The target is a bacterial addiction module toxin of the HicA family.

Target sequence: MAKLPVISGAEAVKTFERAGWRRDRQRGSHVVMLKKGEMASLSVPQHRELAPGTLRSLIRAARMTVDEFADLL

Starting antibody Fv, heavy chain (HC) and light chain (LC), each numbered sequentially: VH: EVQLVESGGGLVQPKGSLKLSCAASGFIFSYYLMNWVRQAPGKGLEWVARIDFKSDGLATYYADSVKDRFTISRDDSQSMLYLQMNNLKTEDTAMYYCVRRRVIILGRLRAIVLEYWGQGTLVTVSA VL: DIQMTQSTSSLSASLGDRVTISCRASQDIYNYLNWYQQKPDGTVKVLIYYANNLYSGVPSRFSGSGSGTDYSLTISNLEQEDIATYFCQQYSDNSYTFGGGTKLEIK

Modelled complex:
Amino acid sequence: MAKLPVISGAEAVKTFERAGWRRDRQRGSHVVMLKKGEMASLSVPQHRELAPGTLRSLIRAARMTVDEFADLL
Amino acid sequence: EVQLVESGGGLVQPKGSLKLSCAASGFIFSYYLMNWVRQAPGKGLEWVARIDFKSDGLATYYADSVKDRFTISRDDSQSMLYLQMNNLKTEDTAMYYCVRRRVIILGRLRAIVLEYWGQGTLVTVSA
Amino acid sequence: DIQMTQSTSSLSASLGDRVTISCRASQDIYNYLNWYQQKPDGTVKVLIYYANNLYSGVPSRFSGSGSGTDYSLTISNLEQEDIATYFCQQYSDNSYTFGGGTKLEIK
């Protein structure tokens, strides 16, 4: 249930797009994403492999469960 | 709890048309790839069609047996999945199920299962 | 579409038996194969995913094996509740093909 996928920053951006987030801008190696009705933004590092803690924090900020995130892959 | 309720089945003549609906609840519908699977009486399960996410361009995929006759579509704002069936044949007679996938993480691999099934709606194509 | 063949369409066994149900793909499917159980009332449940992984809540008497084009489901210590039809299903391409099914009866 709490198993995180091993994915890149680019894969995470695509997955958040499937959840209704849109790319707003790029800030160096990070893609900033926004979603209508959400107060927080996401700052997704474009690493080849995201650290598990980073991915978990992004999923939480997106107000998603890990299972919901996985189902979008 | 995930619920999928199909409707729109019935009796139709060959070469006729029918549109099936599936009302989804208990999950965020737009987060999921959706499928139709059918089962002819006394026969096995047959995957019919799948529709991707809106952000991926709503790509659609069909079994060879229904290609160019059936159209899968979705309305994420109403949490509805549809199957438009045209030029129906007697071999299209079946119970039609709305099916949602689940993704299971296996380290770097991803497994896909067809876990959630509706109760089905019966389509009978007969002269 | 990839063809999935279950050569045995029905089989009869006794309580406590071990049975093996076979499934063959028309090409390599790289373990992208699931096993499903359909009860007589029509209810479908996942048993095995990715060829040999037991799905949550499924009794350990079920197991999967195989690779390449040849896959098997083994049911040990058959119980009355195992009366069902068993389907393999591949997802290695876009055409999520099922096998024809194997109906299991307990005599």

Structures here are computed models, and whether each mutation helps or harms binding is likewise a computational prediction that no measurement has confirmed.

Y31D in HC, when placed in the parent sequence, is predicted to shift binding to the target strongly in the unfavorable direction, so the parent sequence stays as it is. HC Tyr31 lies in CDR-H1, where its aromatic ring rests against target Ala19, Met64, Glu68 and Leu72. In the variant, Asp31 keeps only the contact with Leu72. A likely reason is that a short, charged side chain cannot replace a broad ring on a largely nonpolar surface, and its negative charge suits nearby Glu68 poorly.

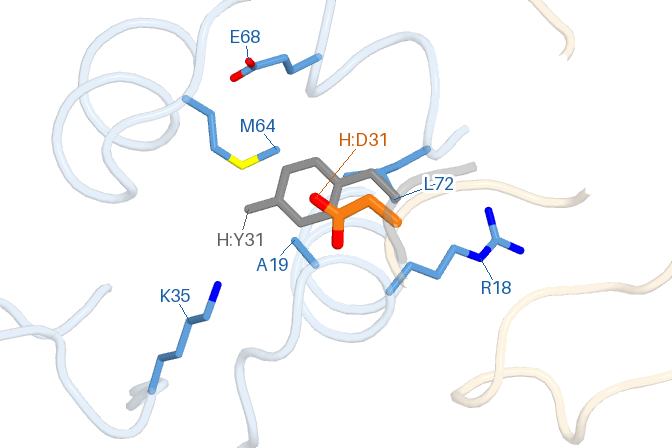
HC Y31D, with the old side chain in gray, the new one in orange and target residues, including Ala19, Met64, Glu68 and Leu72, in blue. Each close-up shows one of several predicted models, with close polar atoms joined by dashes; the discussion ignores those that don't recur across predictions.

The next variant combines Y31A + R101Y, both in HC. Seemingly, its affinity for the target is much lower than that of the parent sequence, which is retained; this too is a prediction. Tyr31 supplies the aromatic contacts just described, while Arg101, in CDR-H3, uses its side chain to hydrogen-bond to the backbone of target Asp71 and Leu73. The model offers no dependable placement for the variant, so its new contacts cannot be read. Alanine has no ring and tyrosine no positive charge, and either loss may contribute; the pair does not separate them.

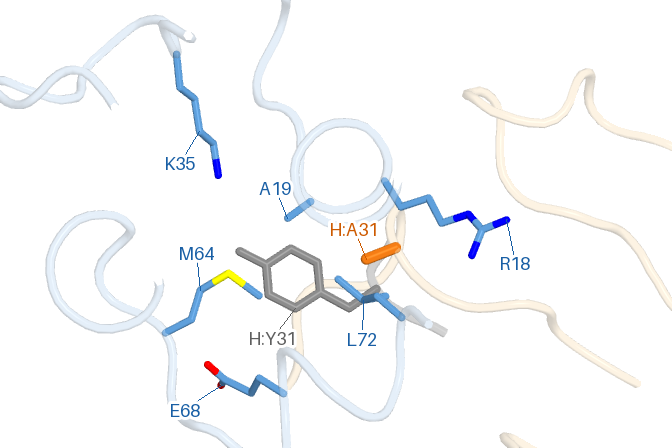
HC Y31A beside target residues Ala19, Met64, Glu68 and Leu72.

The consequence of S55N + R102N in HC for complex formation with the target is a large predicted loss, and the parent sequence is unchanged. Both residues sit at the edge of the interface: Ser55, in CDR-H2, lies just within reach of target Glu17 and Arg18, and Arg102, in CDR-H3, just reaches Asp71. The variant has no reliable modelled pose. Losing the positive charge of Arg102 near an acidic residue could matter, but such slight starting contacts do not explain so large an effect.

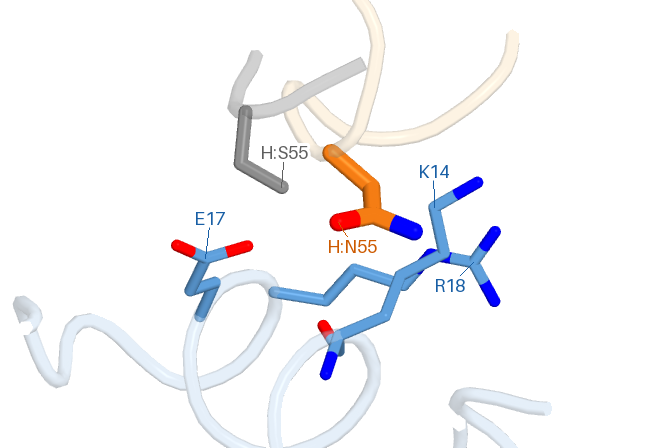
HC S55N, laid onto the parent's pose, near target residues Lys14, Glu17 and Arg18.

Given I105S + G107R in HC, the variant is expected to fall short of the parent sequence in binding the target, by a clear but not extreme margin. The parent sequence is kept. Ile105, in CDR-H3, packs against target Lys3, Pro5 and Ala70. Ser105 gives up that packing for a side-chain hydrogen bond to the backbone of Lys3. Nearby, Gly107 has only a marginal contact with Val6, whereas Arg107 packs on Val6 and forms a backbone-to-backbone hydrogen bond with it. HC Arg110 also comes close to target Arg18, which has the same charge. The new polar contacts seemingly do not make up for the lost hydrophobic surface and this added repulsion.

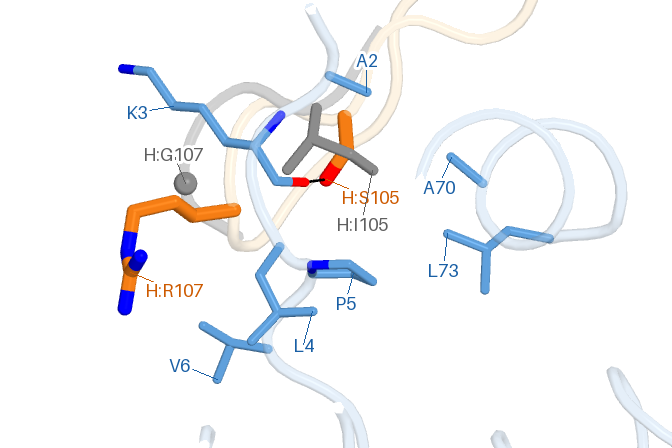
HC I105S + G107R, with target residues Lys3, Pro5, Val6 and Ala70 among those drawn.

Y32F + V103M in HC, when placed in the parent sequence, shifts binding to the target unfavorably, according to the prediction, and is not carried forward. Tyr32, in CDR-H1, both packs on target Asp71 and hydrogen-bonds to it; Phe32 retains the packing but has no hydroxyl to form the bond. In CDR-H3, Met103 keeps Val103's backbone hydrogen bond to Asp71 and its packing on Ala70, but trades packing on Asp71 for packing on Leu73. Elsewhere, Ser55 now packs on Arg18 and Arg102 forms a salt bridge with Asp67, while Tyr31 loses Met64 and Arg100 loses its salt bridge with Asp71. The weakened hold on Asp71 may account for the decline, though neither mutation is tested alone.

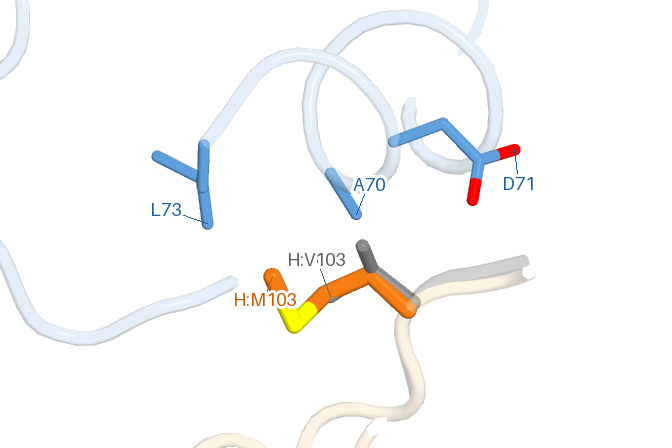
HC V103M near target residues Ala70, Asp71 and Leu73.

A broader change to CDR-H3 combines R101H + I105W + G107D + R110I. Seemingly, the variant's affinity for the target is far lower than that of the parent sequence, by the same kind of prediction, and the parent sequence stands. Arg101 holds the backbone of target Asp71 and Leu73, Ile105 fills a contact with Lys3, Pro5 and Ala70, and Arg110 pairs a salt bridge to Glu11 with packing on Leu73. Gly107 contributes little. No trustworthy pose emerges for the variant. Isoleucine at position 110 cannot form the salt bridge to Glu11, which is one plausible cost among four simultaneous changes.

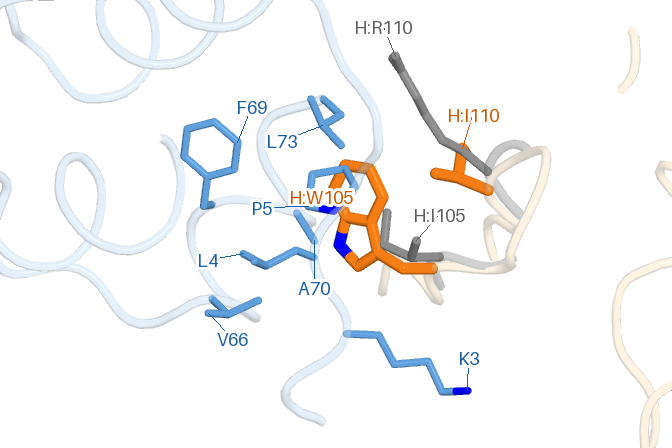
HC I105W + R110I, laid onto the parent's pose, with target residues Lys3, Pro5, Ala70 and Leu73 among those drawn.

The consequence of F53N in HC for complex formation with the target is a large predicted loss, so Phe53 remains in the parent sequence. This CDR-H2 residue packs its ring on target Arg18 and Leu72; Asn53 keeps only a faint contact with Arg18. The neighbors shift as well. Tyr31 gains hydrogen bonds to Lys35 and to the backbone of Ala19 but loses its packing on Met64 and Glu68, while Tyr32 packs on Leu72 but gives up its hydrogen bond to Asp71. Because this mutation stands alone, the result can be assigned to it: small, polar asparagine apparently cannot replace the aromatic surface of phenylalanine.

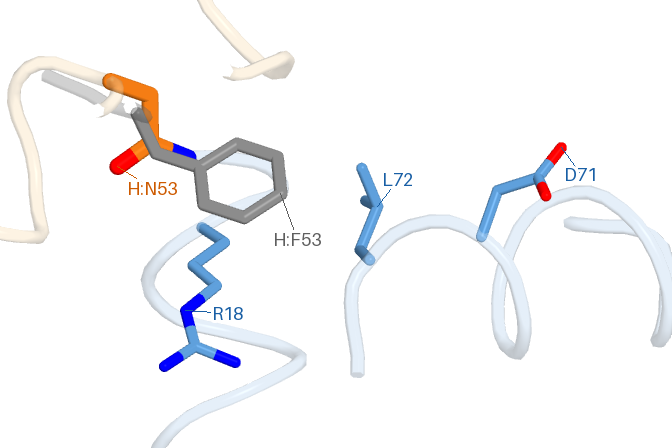
HC F53N near target residues Arg18, Asp71 and Leu72.

Given R101S + R108D in HC, the variant is expected to fall well short of the parent sequence in binding the target, and the parent sequence is not altered. In CDR-H3, Arg101 hydrogen-bonds to the backbone of target Asp71 and Leu73, and Arg108 packs on Val6 while forming a salt bridge with Glu49. The variant's pose is too uncertain to interpret. Still, aspartate at position 108 would set a negative charge against Glu49 where a positive one had been, a probable source of harm. How much the shorter Ser101 adds is unknown.

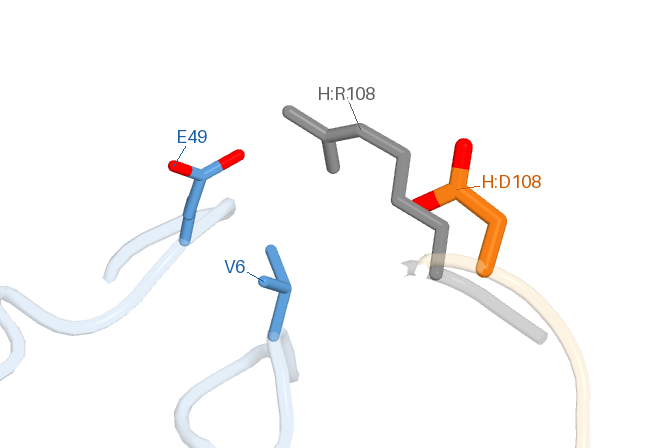
HC R108D, laid onto the parent's pose, near target residues Val6 and Glu49.

Y31N + I105R in HC, when placed in the parent sequence, is predicted to shift binding to the target very unfavorably; neither mutation is kept. Both parent residues offer nonpolar surface, Tyr31 to target Ala19, Met64 and Leu72, and Ile105 to Pro5 and Ala70. The replacements are polar or charged, and no dependable pose shows where they go. Arg105 would also bring a positive charge toward Lys3, so repulsion is a reasonable suspicion, but the two effects cannot be divided.

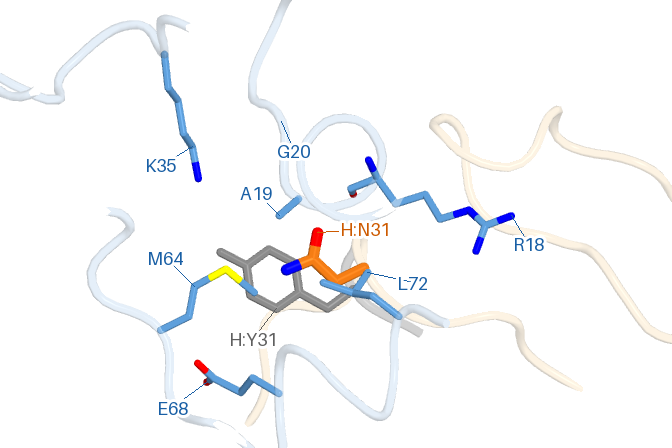
HC Y31N, laid onto the parent's pose, with target residues Ala19, Met64, Glu68 and Leu72 among those drawn.

Next comes Y32R in HC. Seemingly, the variant's affinity for the target is much lower than that of the parent sequence, again as a prediction, and Tyr32 is retained. On paper the exchange looks sound: Arg32 still packs on target Asp71 and replaces the tyrosine's hydrogen bond with a salt bridge, and Ser55 gains packing on Arg18. The modelled contacts therefore do not explain the loss. An opposite charge facing Asp71 is evidently not enough to predict a better binder.

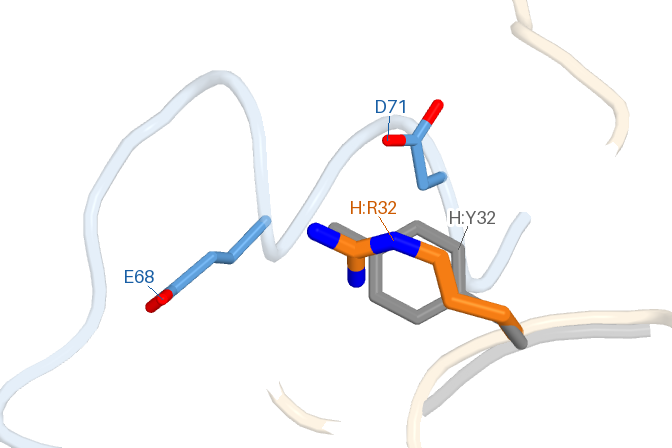
HC Y32R near target residues Glu68 and Asp71.

The consequence of Y31W + L109V in HC for complex formation with the target is a predicted gain, and this variant becomes the parent sequence. Trp31 preserves all the packing of Tyr31, on target Ala19, Met64, Glu68 and Leu72, and its side chain adds a hydrogen bond to the backbone of Ala19. Position 109, in CDR-H3, has no steady target contact before or after. The larger aromatic surface and added bond at position 31 offer a likely explanation, although L109V is not tested separately.

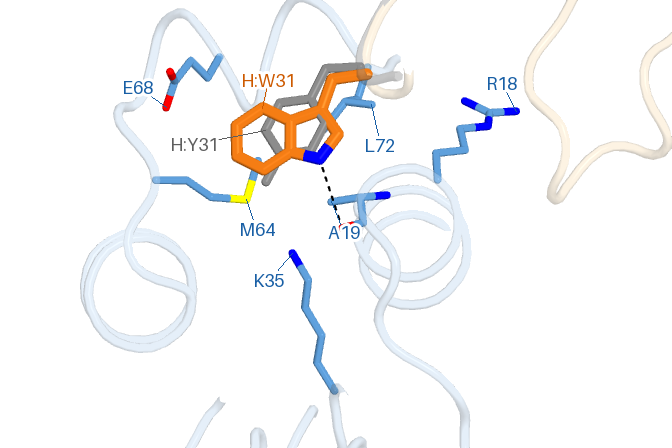
HC Y31W beside target residues Ala19, Met64, Glu68 and Leu72.

Given E115G in HC, the variant is expected to surpass the parent sequence in binding the target, so Gly115 joins the new parent. This position, late in CDR-H3, has no steady contact with the target in either form. Moreover, Tyr32 loses its hydrogen bond to target Asp71, and Arg100 loses its salt bridge with the same residue. The contacts thus give no reason for the improvement. It does show that a residue outside the interface can matter to the prediction.

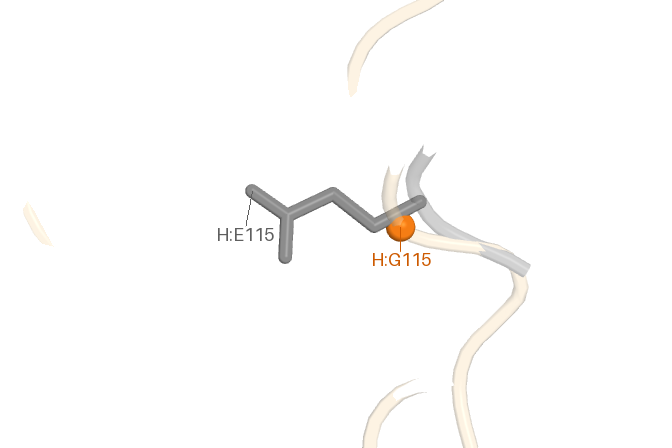
HC E115G, with no target residue close enough to be drawn.

F53Y + I105M + R108D + R110E in HC, when placed in the parent sequence, is predicted to shift binding to the target very unfavorably, and the parent sequence is kept. Phe53 packs on target Arg18 and Leu72, Ile105 on Lys3, Pro5 and Ala70, and Arg108 on Val6 while pairing with Glu49. Arg110 now hydrogen-bonds through its side chain to the backbone of Val6, besides its salt bridge with Glu11 and packing on Leu73. The variant has no reliable pose. Two arginines that face target glutamates become acidic, so charge repulsion is a strong candidate cause, though the milder changes at 53 and 105 are not cleared.

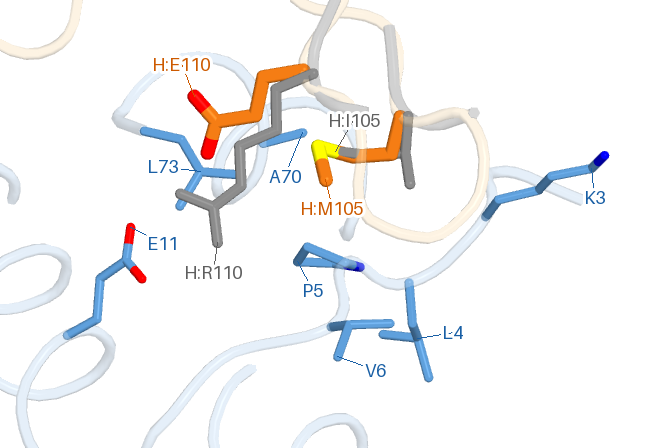
HC I105M + R110E, laid onto the parent's pose, with target residues Lys3, Pro5, Glu11 and Ala70 among those drawn.

The next variant joins S55V + L58F in HC with Y30R + N52S in LC. Seemingly, its affinity for the target is higher than that of the parent sequence, as far as prediction can tell, and all four mutations are carried forward. Val55 packs on target Glu17 and Arg18, which Ser55 only grazes, and neighboring Asp56 extends its salt bridge with Arg18 to Lys14 as well. The other three positions have no steady target contact before or after. Added nonpolar surface at position 55 may help, but the separate contributions remain unknown.

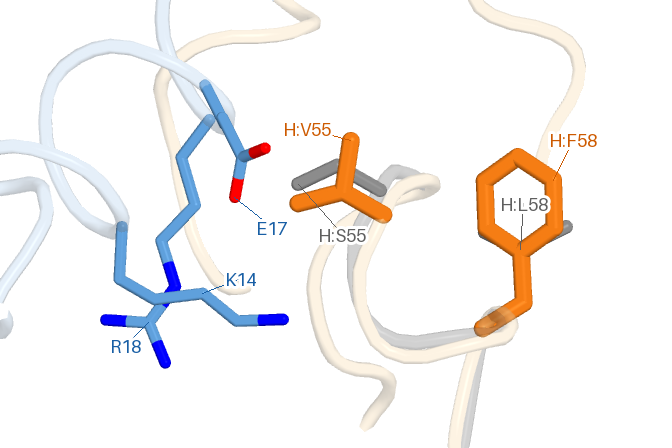
HC S55V + L58F near target residues Lys14, Glu17 and Arg18.

The consequence of W31Y + D56N + R101K + I105L in HC for complex formation with the target is a large predicted loss, and the parent sequence persists. Trp31 has its broad packing and its bond to the backbone of target Ala19, Asp56 its salt bridges with Lys14 and Arg18, Arg101 its bonds to the backbone of Asp71 and Leu73, and Ile105 its packing on Lys3, Pro5 and Ala70. The variant cannot be placed with confidence. Each replacement resembles the original in size, but asparagine lacks the charge needed for Asp56's salt bridges, a likely part of the cost.

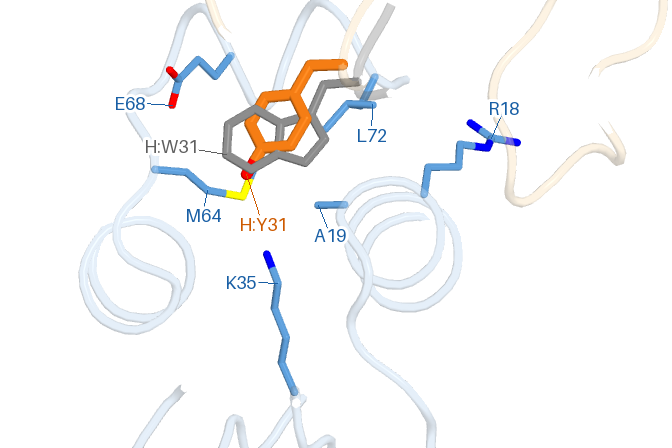
HC W31Y, with target residues Ala19, Met64, Glu68 and Leu72 among those drawn.

Given D56Y in HC, the variant is expected to fall far short of the parent sequence in binding the target; Asp56 therefore stays. Tyr56 packs on target Arg18 and hydrogen-bonds to it, but both salt bridges, to Arg18 and Lys14, are gone. Tyr32 and Arg100 regain their polar contacts with Asp71, while Val55 loses Glu17, Ile105 loses Lys3, and Arg110 loses its bond to the backbone of Val6. The missing negative charge opposite two basic residues probably outweighs what is gained.

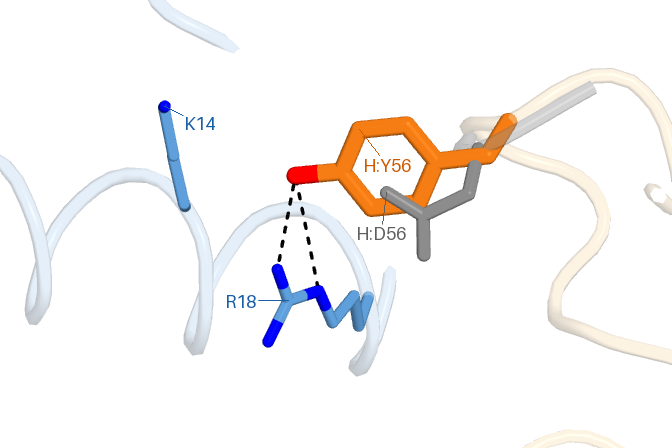
HC D56Y near target residues Lys14 and Arg18.

D56N in HC, when placed in the parent sequence, is also predicted to shift binding to the target strongly and unfavorably, and is set aside. Asn56 is close to aspartate in size but uncharged, and it retains only a slight contact with target Arg18. The hydrogen bond from Tyr32 and the salt bridge from Arg100 to Asp71 return, and Arg110 again loses the backbone of Val6. With size nearly constant, the result points to charge as what matters at position 56.

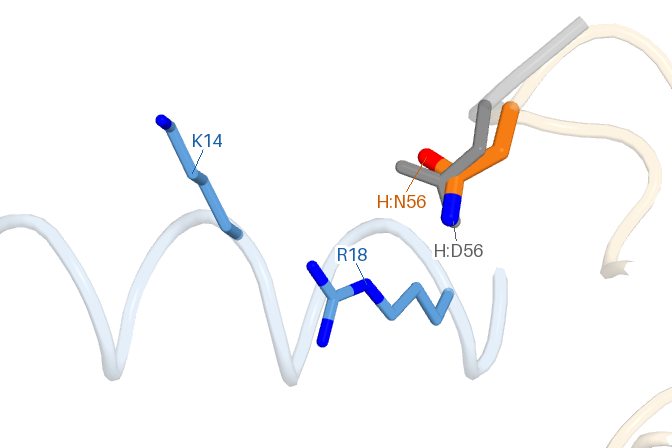
HC D56N near target residues Lys14 and Arg18.

The best design overall carries Y31W, S55V, L58F, L109V and E115G in HC and Y30R and N52S in LC, and is predicted to bind far better than the starting Fv: VH: EVQLVESGGGLVQPKGSLKLSCAASGFIFSWYLMNWVRQAPGKGLEWVARIDFKVDGFATYYADSVKDRFTISRDDSQSMLYLQMNNLKTEDTAMYYCVRRRVIILGRVRAIVLGYWGQGTLVTVSA VL: DIQMTQSTSSLSASLGDRVTISCRASQDIRNYLNWYQQKPDGTVKVLIYYASNLYSGVPSRFSGSGSGTDYSLTISNLEQEDIATYFCQQYSDNSYTFGGGTKLEIK

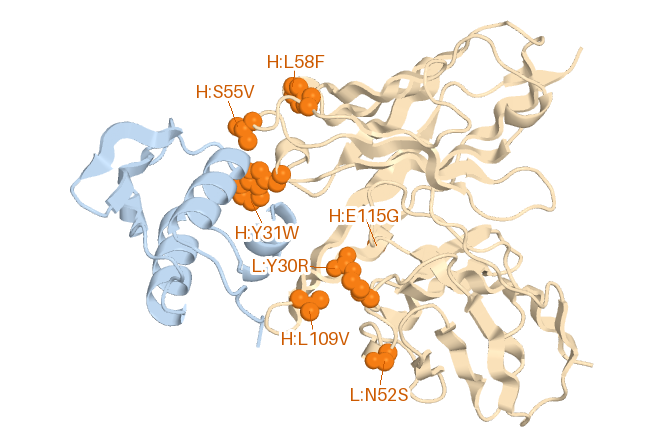
The whole final complex, with the target in pale blue, the binder in pale orange and the side chains that differ from the start as orange spheres.

For this target, the predictions favor a binder whose heavy chain does nearly all the contact work. Position 31 calls for a large aromatic side chain against Ala19, Met64 and Leu72; aspartate fails there alone, and alanine and asparagine fail in combinations. Position 53 needs an aromatic ring over Arg18 and Leu72, and phenylalanine is the safe choice. Position 56 needs a negative charge facing Lys14 and Arg18, since neither asparagine nor tyrosine suffices. Valine at 55 looks useful beside it, though it was tried only in company.

In CDR-H3, isoleucine at 105 and arginines at 101, 108 and 110 are best left alone. Every variant that changes them is predicted to be worse, but always with other mutations present, so their individual weights are uncertain. Acidic residues at 108 and 110, facing Glu49 and Glu11, are especially doubtful. Tyrosine at 32 also merits keeping, since arginine is predicted to be much worse despite its salt bridge. Contacts with Asp71 are a poor guide by themselves: they disappear in one improved variant and return in two much weaker ones. Finally, E115G is a reminder that positions away from the target deserve testing too, even when the modelled contacts cannot say why they help.